A binder for this site on the PBS lyase HEAT domain protein repeat-containing protein from Desulfovibrionaceae faces a mixed chemical problem. It must cover a hydrophobic surface spread over several helices while accommodating the charged side chains around it, which are costly to shield from water unless they find partners.

The target sequence is: MAKFRALKTRIRCLLADDGWEGNLDQITALPPAEVVGPLLSFLLSGGEMKWRAVTALGIAVSRMADEGMEDARVFMRRLLWHMNEESGNIGWGIAEAMGEIMACHARLAAEYDRMLVSYVRETGDDDNFLDHPPLRRGVYWGIGRLAQAEPARMRLAVPALVRALDDEDGEGRGLAAWALGNLAEHCTPDEISQAWARLLSLQGDASSVELFEDRRLLCTTAGALAGQALVRLDAVS

The starting design, a helical minibinder of 78 residues, is: HNSNRTPEQQKEDQKELKEQKKQLKEALKAVKDAGGKDEDDQALISWIKFNIGIVEGYEGTEDAHPQLSFVQANINSL

Folding the sequences together gives this model.
């Protein structure tokens, strides 16, 4: 137990540093089994620390998969269990971590892409759709991040993202618009037409959105993200 | 291809799971008895519970063997 605390302290210092991106190799060179527990604990911190931990988890679990794919599957299955837990830990960053891990490892993406999308797909009886807006935000972000890495794979998310432009949660609408823009080249003409009307309506949406993109945490609005998505959809039309 | 585990091998896998669960529960008690209140203790408790959840998910299953090395590495790193 002294080892866990020592590593947690070391990892905290490496991620809190302004040069944290350059420190990632020091974290991910360690055995994945030693670092993933401490990294999971930082998801609860929120803000920059959460997102830096998400970044480090993507690399660490990708290396875990490279060393032994089944260890990564055990880890991913346990993350899925936490997504489905009724007592839920709102703000854990689990969906964000899953999205980043899959963005870092194509085989894990192939095995878990449909499950990630299921959390924002409404199909009626006994669906996986998450009722809690903060949890849906994480899923929209995870889908958008994975779409940057594997846009053709994430085409399956397009129908759910088009519907998500009507999400009751303003931050969720913004993240869905951003994710859909990342998939612009993989939308059908029908999907573009349906999304277009909704995105036009959203352009005035002042809902605040915290967006982690290109390893930077940005503050923006759902309207601004909808505008960016419109530009991307227009460019492929 | 990976071979299926024999019934005898599956019984040994379940025995190892029970030992892992025992070690994890002992570790959980030790952290709680030593205070269990600060942020580092809570993170450690959460990580131990994460691993207990893995073990419990494989109790009574035919496919427990692959997780044994992962959980054991996590126990050894405590």
């Amino acid at each position: 137990m002294a080892k866990f605390r020592a590593l947690k302290t070391r990892i905290r210092c490496l991620l809190a540093d302004d040069g944290w991106e350059g420190n990632l190799d020091q974290i991910t060179a360690l055995p994945p089994a030693e670092v993933v527990g401490p990294l999971l604990s930082f998801l609860l911190s929120g803000g920059e620390m959460k997102w830096r931990a998400v970044t480090a988890l993507g690399i660490a679990v990708s290396r875990m998969a490279d060393e032994g794919m089944e260890d990564a599957r055990v880890f991913m299955r346990r993350l899925l269990w936490h997504m489905n837990e009724e007592s839920g830990n709102i703000g854990w960053g689990i969906a964000e971590a899953m999205g980043e891990i899959m963005a870092c490892h194509a085989r894990l993406a192939a095995e878990y892409d449909r499950m990630l999308v299921s959390y924002v797909r409404e199909t009626g009886d006994d669906d996986n759709f998450l009722d809690h807006p903060p949890l849906r935000r994480g899923v929209y972000w995870g889908i958008g991040r994975l779409a940057q890495a594997e846009p053709a794979r994430m085409r399956l998310a397009v129908p759910a993202l088009v519907r998500a432009l009507d999400d009751e949660d303003g931050e969720g609408r913004g993240l869905a618009a951003w994710a859909l823009g990342n998939l612009a080249e993989h939308c059908t003409p029908d999907e573009i037409s349906q999304a277009w009307a909704r995105l036009l309506s959203l352009q005035g949406d002042a809902s605040s959105v915290e967006l982690f993109e290109d390893r930077r945490l940005l503050c923006t609005t759902a309207g601004a993200l909808a505008g960016q998505a419109l530009v991307r959809l227009d460019a492929v039309s | 291809h990976n071979s299926n585990r024999t019934p005898e091998q599956q019984k040994e896998d379940q025995k190892e799971l029970k030992e892992q669960k025992k070690q994890l529960k002992e570790a959980l008690k030790a952290v709680k008895d030593a205070g269990g209140k600060d942020e580092d203790d809570q993170a450690l408790i959460s990580w131990i519970k994460f691993n207990i959840g893995i073990v419990e998910g494989y109790e009574g299953t035919e496919d427990a063997h692959p997780q044994l090395s992962f959980v054991q590495a996590n126990i050894n790193s405590l």

All structures here, and all judgments of whether a mutation helps, harms or preserves binding, come from computation rather than measurement.

At the start, the binder's second helix lays Ala43, Leu44, Trp47, Phe50 and Ile54 along the target. Binder Asp40 forms salt bridges with target Lys8 and Arg12, and binder Asp41 with target Arg5. From the third helix, binder Phe70 rests against target Met64, Asp71, Val74 and Phe75. Each round mutates the running best, initially this design.

Round one puts aspartate in place of Ala43 and tryptophan in place of Phe50, and computed binding goes down sharply. Ala43 originally sits against target Phe4 and Lys8, and Phe50 among target Leu40, Phe75, Arg78, Leu79 and His82. The variant has no reliable placement. A charge beside an aromatic ring or an oversized ring in a pocket could each be responsible.

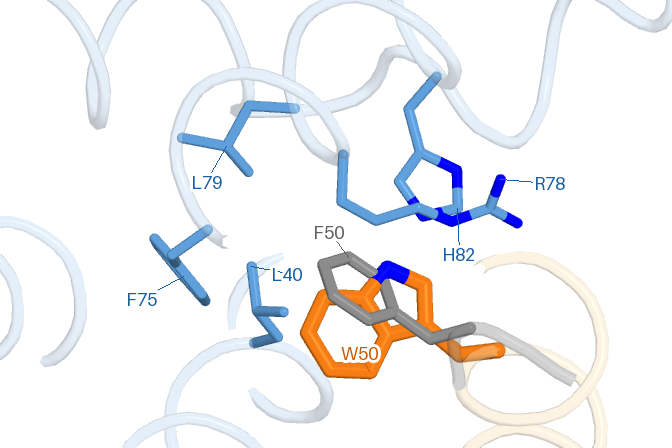
Tryptophan in place of binder Phe50, with the old side chain gray, the new one orange, and target Leu40, Phe75, Arg78, Leu79 and His82 blue. Throughout, dashed lines are the polar contacts of just the one model drawn; some don't hold up in repeat predictions, and the text doesn't count them.

In round two, isoleucine in place of Leu44 is predicted to weaken binding greatly. The leucine lies against target Met1 and Phe4, whereas the variant cannot be positioned with confidence. These side chains are isomers, so shape is the likely issue: isoleucine branches closer to the backbone and is also less comfortable in a helix.

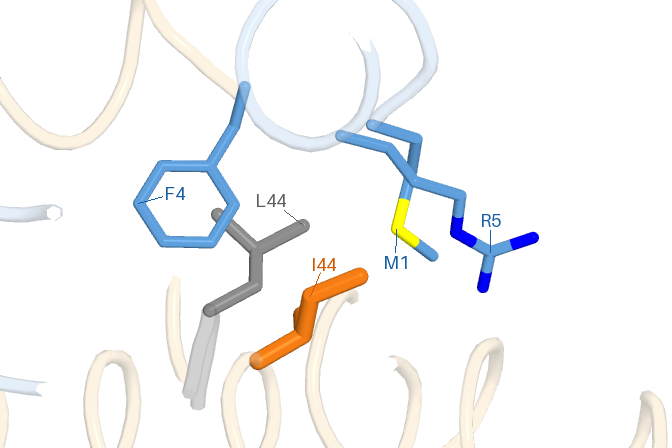
Isoleucine in place of binder Leu44, beside target Met1, Phe4 and Arg5.

Round three combines isoleucine in place of Leu44 with glutamine in place of Ser77, and the design is far less likely to bind, by the model. Ser77, on the third helix, normally touches target Glu34, but no dependable complex emerges. Since the isoleucine alone does comparable harm, we learn only that glutamine fails to rescue it.

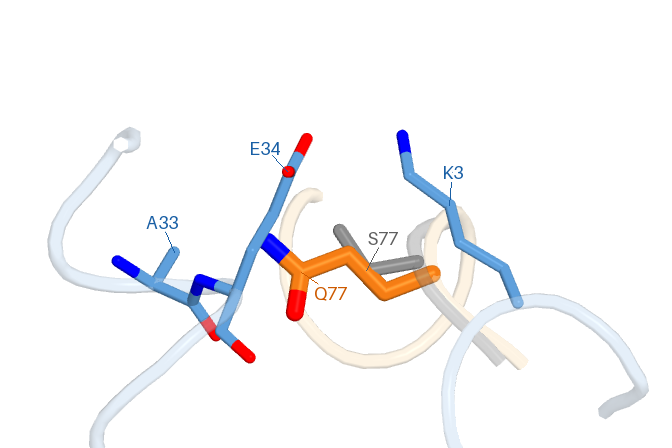
Glutamine in place of binder Ser77, overlaid on the earlier design's pose near target Lys3, Ala33 and Glu34.

Threonine in place of Phe50, in round four, is predicted to impair binding severely. The model finds no convincing bound arrangement. A small polar side chain probably cannot fill the space the phenyl ring occupies between target Leu40, Phe75 and Leu79.

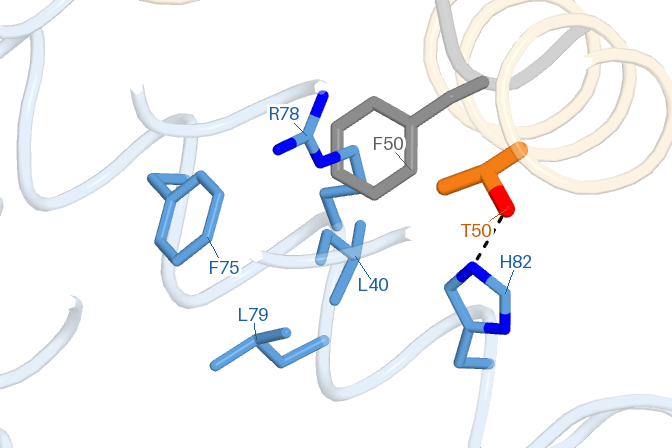
Threonine in place of binder Phe50, among target Leu40, Phe75, Arg78, Leu79 and His82.

With tryptophan in place of Ile54 in round five, computed binding falls steeply. Isoleucine fits against target Val74 and Arg78, one helical turn from binder Phe50. The indole may be too bulky there, although the variant's position is too uncertain to show a clash.

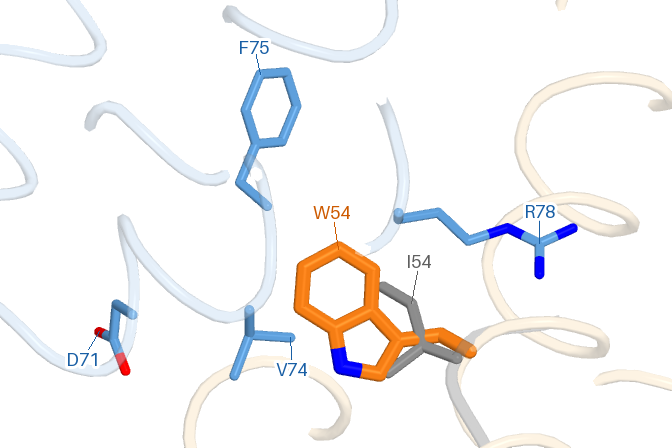
Tryptophan in place of binder Ile54, overlaid on the earlier design's pose near target Asp71, Val74, Phe75 and Arg78.

Round six tries tryptophan in place of Phe50 with glutamine in place of Ile54, a pair predicted to weaken binding greatly. Again the binder has no trustworthy placement. One mutation enlarges the ring in the pocket and the other sets a polar amide beside target Val74; their effects cannot be separated.

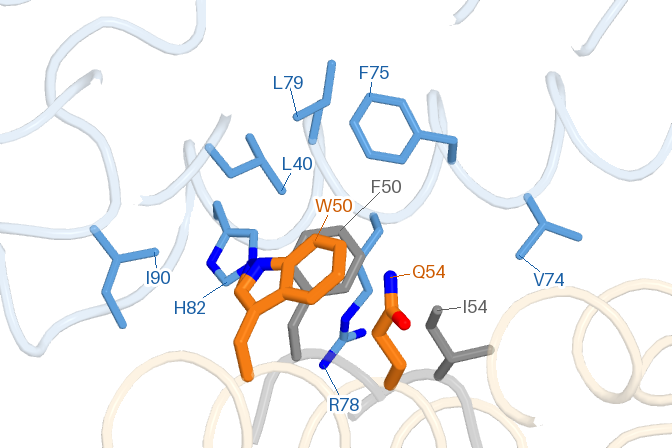
Tryptophan in place of binder Phe50 and glutamine in place of Ile54, with target residues including Leu40, Val74, Phe75 and Arg78.

In round seven, glutamate in place of Ala30 is predicted to strengthen binding. On the first helix, alanine only grazes target Met1, while glutamate settles against it. The longer side chain plausibly supplies reach, with its methylene groups meeting the methionine. This design becomes the running best.

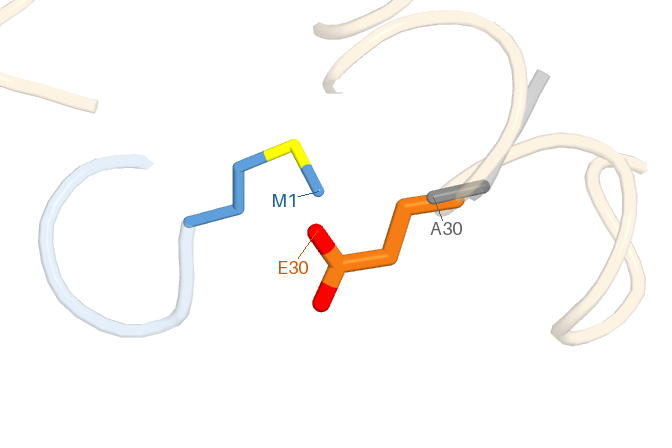
Glutamate in place of binder Ala30, next to target Met1.

Round eight puts alanine in place of Asn74, and computed binding goes up. The asparagine, on the third helix, just brushes target Ala33, and alanine makes no lasting contact. Elsewhere, binder Ala27 now meets target Met1, and binder Ser77 gains a backbone hydrogen bond with target Phe4. A smaller, helix-favoring residue may let its neighbors seat better. Ala74 joins Glu30 in the running best.

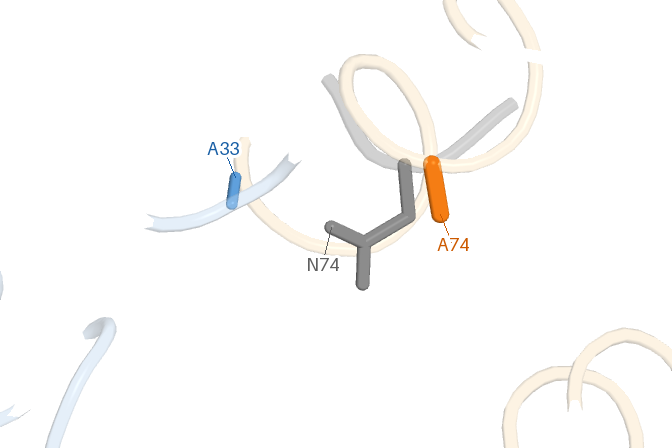
Alanine in place of binder Asn74, near target Ala33.

Leucine in place of Gly53 and phenylalanine in place of Tyr58, in round nine, make the design much less likely to bind, by the model. On the second helix, glycine's backbone hydrogen bond to target Arg78 gives way to leucine contacts with target Arg78 and Trp81. Phenylalanine, lacking the hydroxyl, loses tyrosine's hydrogen bond to target Arg77, and binder Gln67 leaves target Val74. The added packing apparently cannot repay these losses, though neither mutation is tested alone.

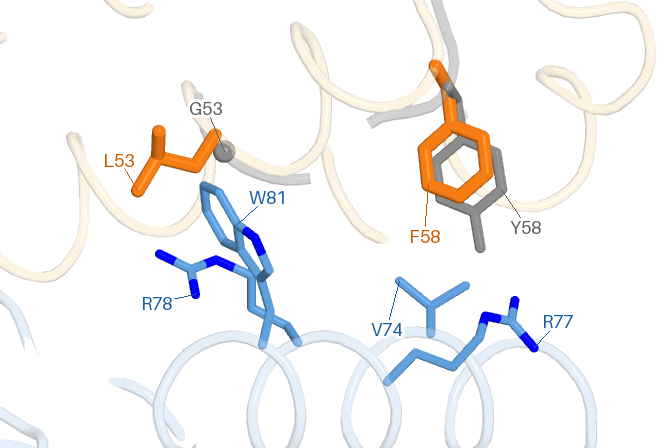
Leucine in place of binder Gly53 and phenylalanine in place of Tyr58, with target Val74, Arg77, Arg78 and Trp81.

In round ten, phenylalanine in place of Gln67 is predicted to impair binding badly. Both side chains reach from the third helix to target Val74, so the contacts do not explain the result. A hydrophobic neighbor is no guarantee that a greasier residue will help.

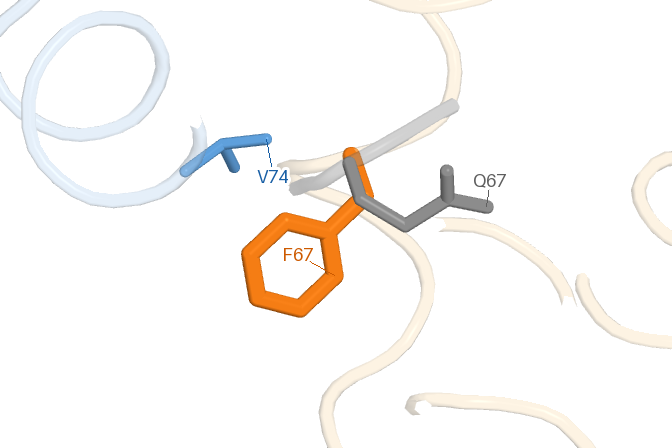
Phenylalanine in place of binder Gln67, beside target Val74.

Round eleven sets tyrosine in place of Phe50, and computed binding drops sharply. The ring keeps target Phe75 and Arg78 but loses Leu40, Leu79 and His82. Binder Tyr58 and Phe70 gain contacts, while binder Gly53 and Ile54 release target Arg78 and binder Pro66 leaves target Glu70. The pocket seems not to accommodate the hydroxyl, which may shift the surrounding interface.

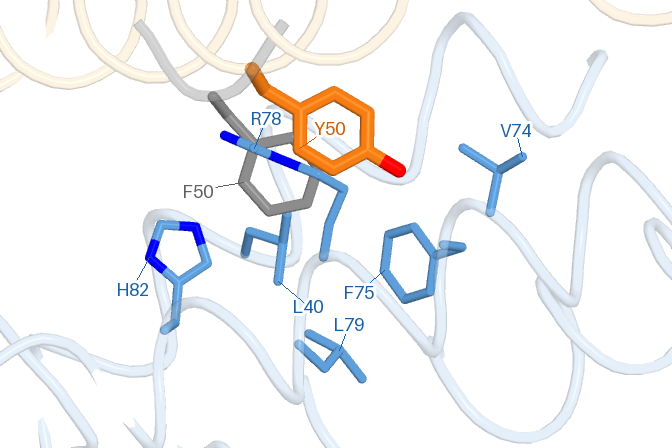
Tyrosine in place of binder Phe50, among target Leu40, Val74, Phe75, Arg78, Leu79 and His82.

Histidine in place of Asn4 and lysine in place of Pro66, in round twelve, are predicted to improve binding greatly. Binder position 4, in a loop, stays without a stable target contact. Lysine touches target Glu70, as proline does, and binder Phe70 gains a backbone hydrogen bond to target Asp71. Removing proline may relax the third helix, and a positive charge suits these acidic neighbors, but the credit belongs to the pair. Both mutations enter the running best.

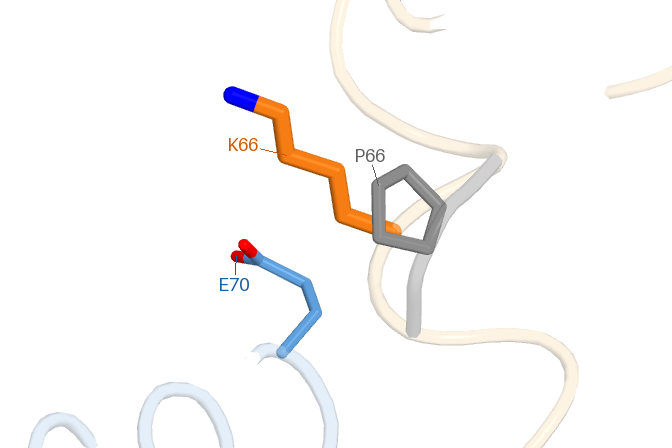
Lysine in place of binder Pro66, next to target Glu70.

Round thirteen brings tryptophan in place of Gln67 and valine in place of Leu78, leaving the design far less likely to bind, by the model. Gln67 contacts target Val74, while the terminal Leu78 leans on target Met1 and forms backbone hydrogen bonds with target Met1, Ala2 and Phe4. The variant cannot be placed reliably. Either tryptophan's bulk or valine's shorter, branched shape could be the cause.

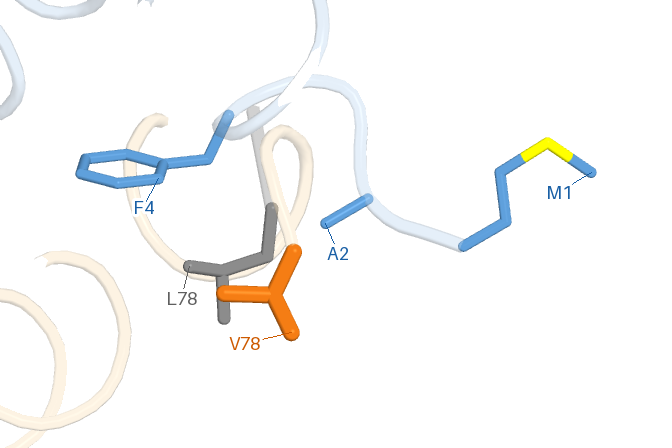
Valine in place of binder Leu78, with target Met1, Ala2 and Phe4.

In round fourteen, valine in place of Phe50 is predicted to weaken binding. Of the ring's partners, valine retains only target Arg78. Binder Gly53 also loses its hydrogen bond to that arginine, and binder Gln67 parts from target Val74. Hydrophobicity without sufficient reach appears inadequate here.

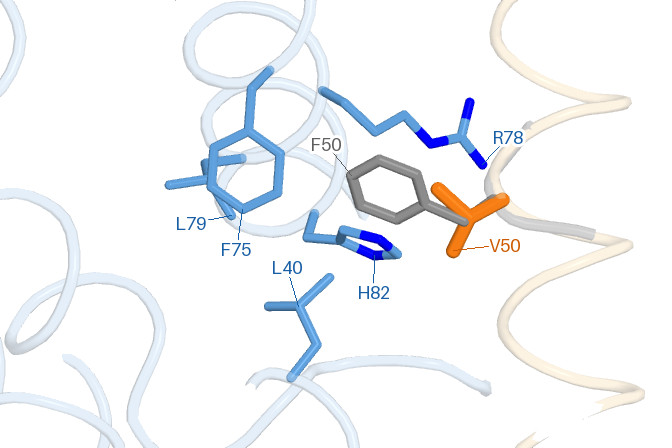
Valine in place of binder Phe50, among target Leu40, Phe75, Arg78, Leu79 and His82.

With tyrosine in place of Val31 in round fifteen, computed binding goes down. Valine, on the first helix, rests on target Met1, whereas tyrosine merely skims target Ala2. Binder Glu30 and Leu78 also lose their hold on Met1. New salt bridges from binder Asp38 and Asp40 to target Arg5 apparently do not make up for the disturbed packing.

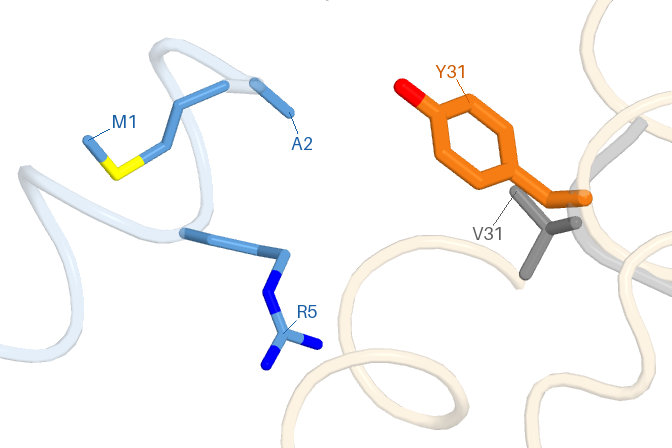
Tyrosine in place of binder Val31, near target Met1, Ala2 and Arg5.

The overall best is the design from round twelve, carrying His4, Glu30, Lys66 and Ala74. Its interface is modelled with confidence, and it is predicted to bind far better than the start.

Its sequence is: HNSHRTPEQQKEDQKELKEQKKQLKEALKEVKDAGGKDEDDQALISWIKFNIGIVEGYEGTEDAHKQLSFVQAAINSL

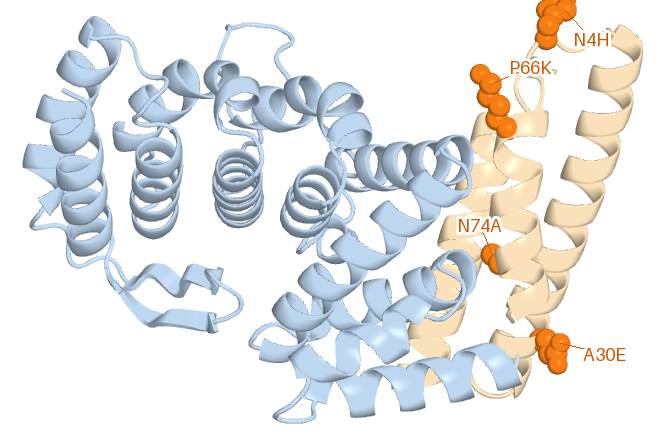
The final complex, with the target pale blue, the binder pale orange and the side chains that differ from the start as orange spheres.

For this target, the predictions favor a closely fitted hydrophobic face on the binder's second helix: leucine at 44, isoleucine at 54 and phenylalanine at 50, where it outperforms threonine, valine and tyrosine. Binder Trp47 and Phe70 add aromatic packing, and Asp40 and Asp41 meet the target's basic residues, although these positions are never varied. The predictions also favor surrounding target Met1 with binder Glu30, Val31, Leu44 and Leu78, and keeping the hydrogen bonds from binder Gly53, Tyr58 and the C-terminal backbone. On the binder's third helix they prefer alanine at 74, glutamine at 67 and lysine at 66, the last tested only alongside His4. They disfavor large aromatic residues at binder positions 31, 54 and 67, and branching near the backbone at 44.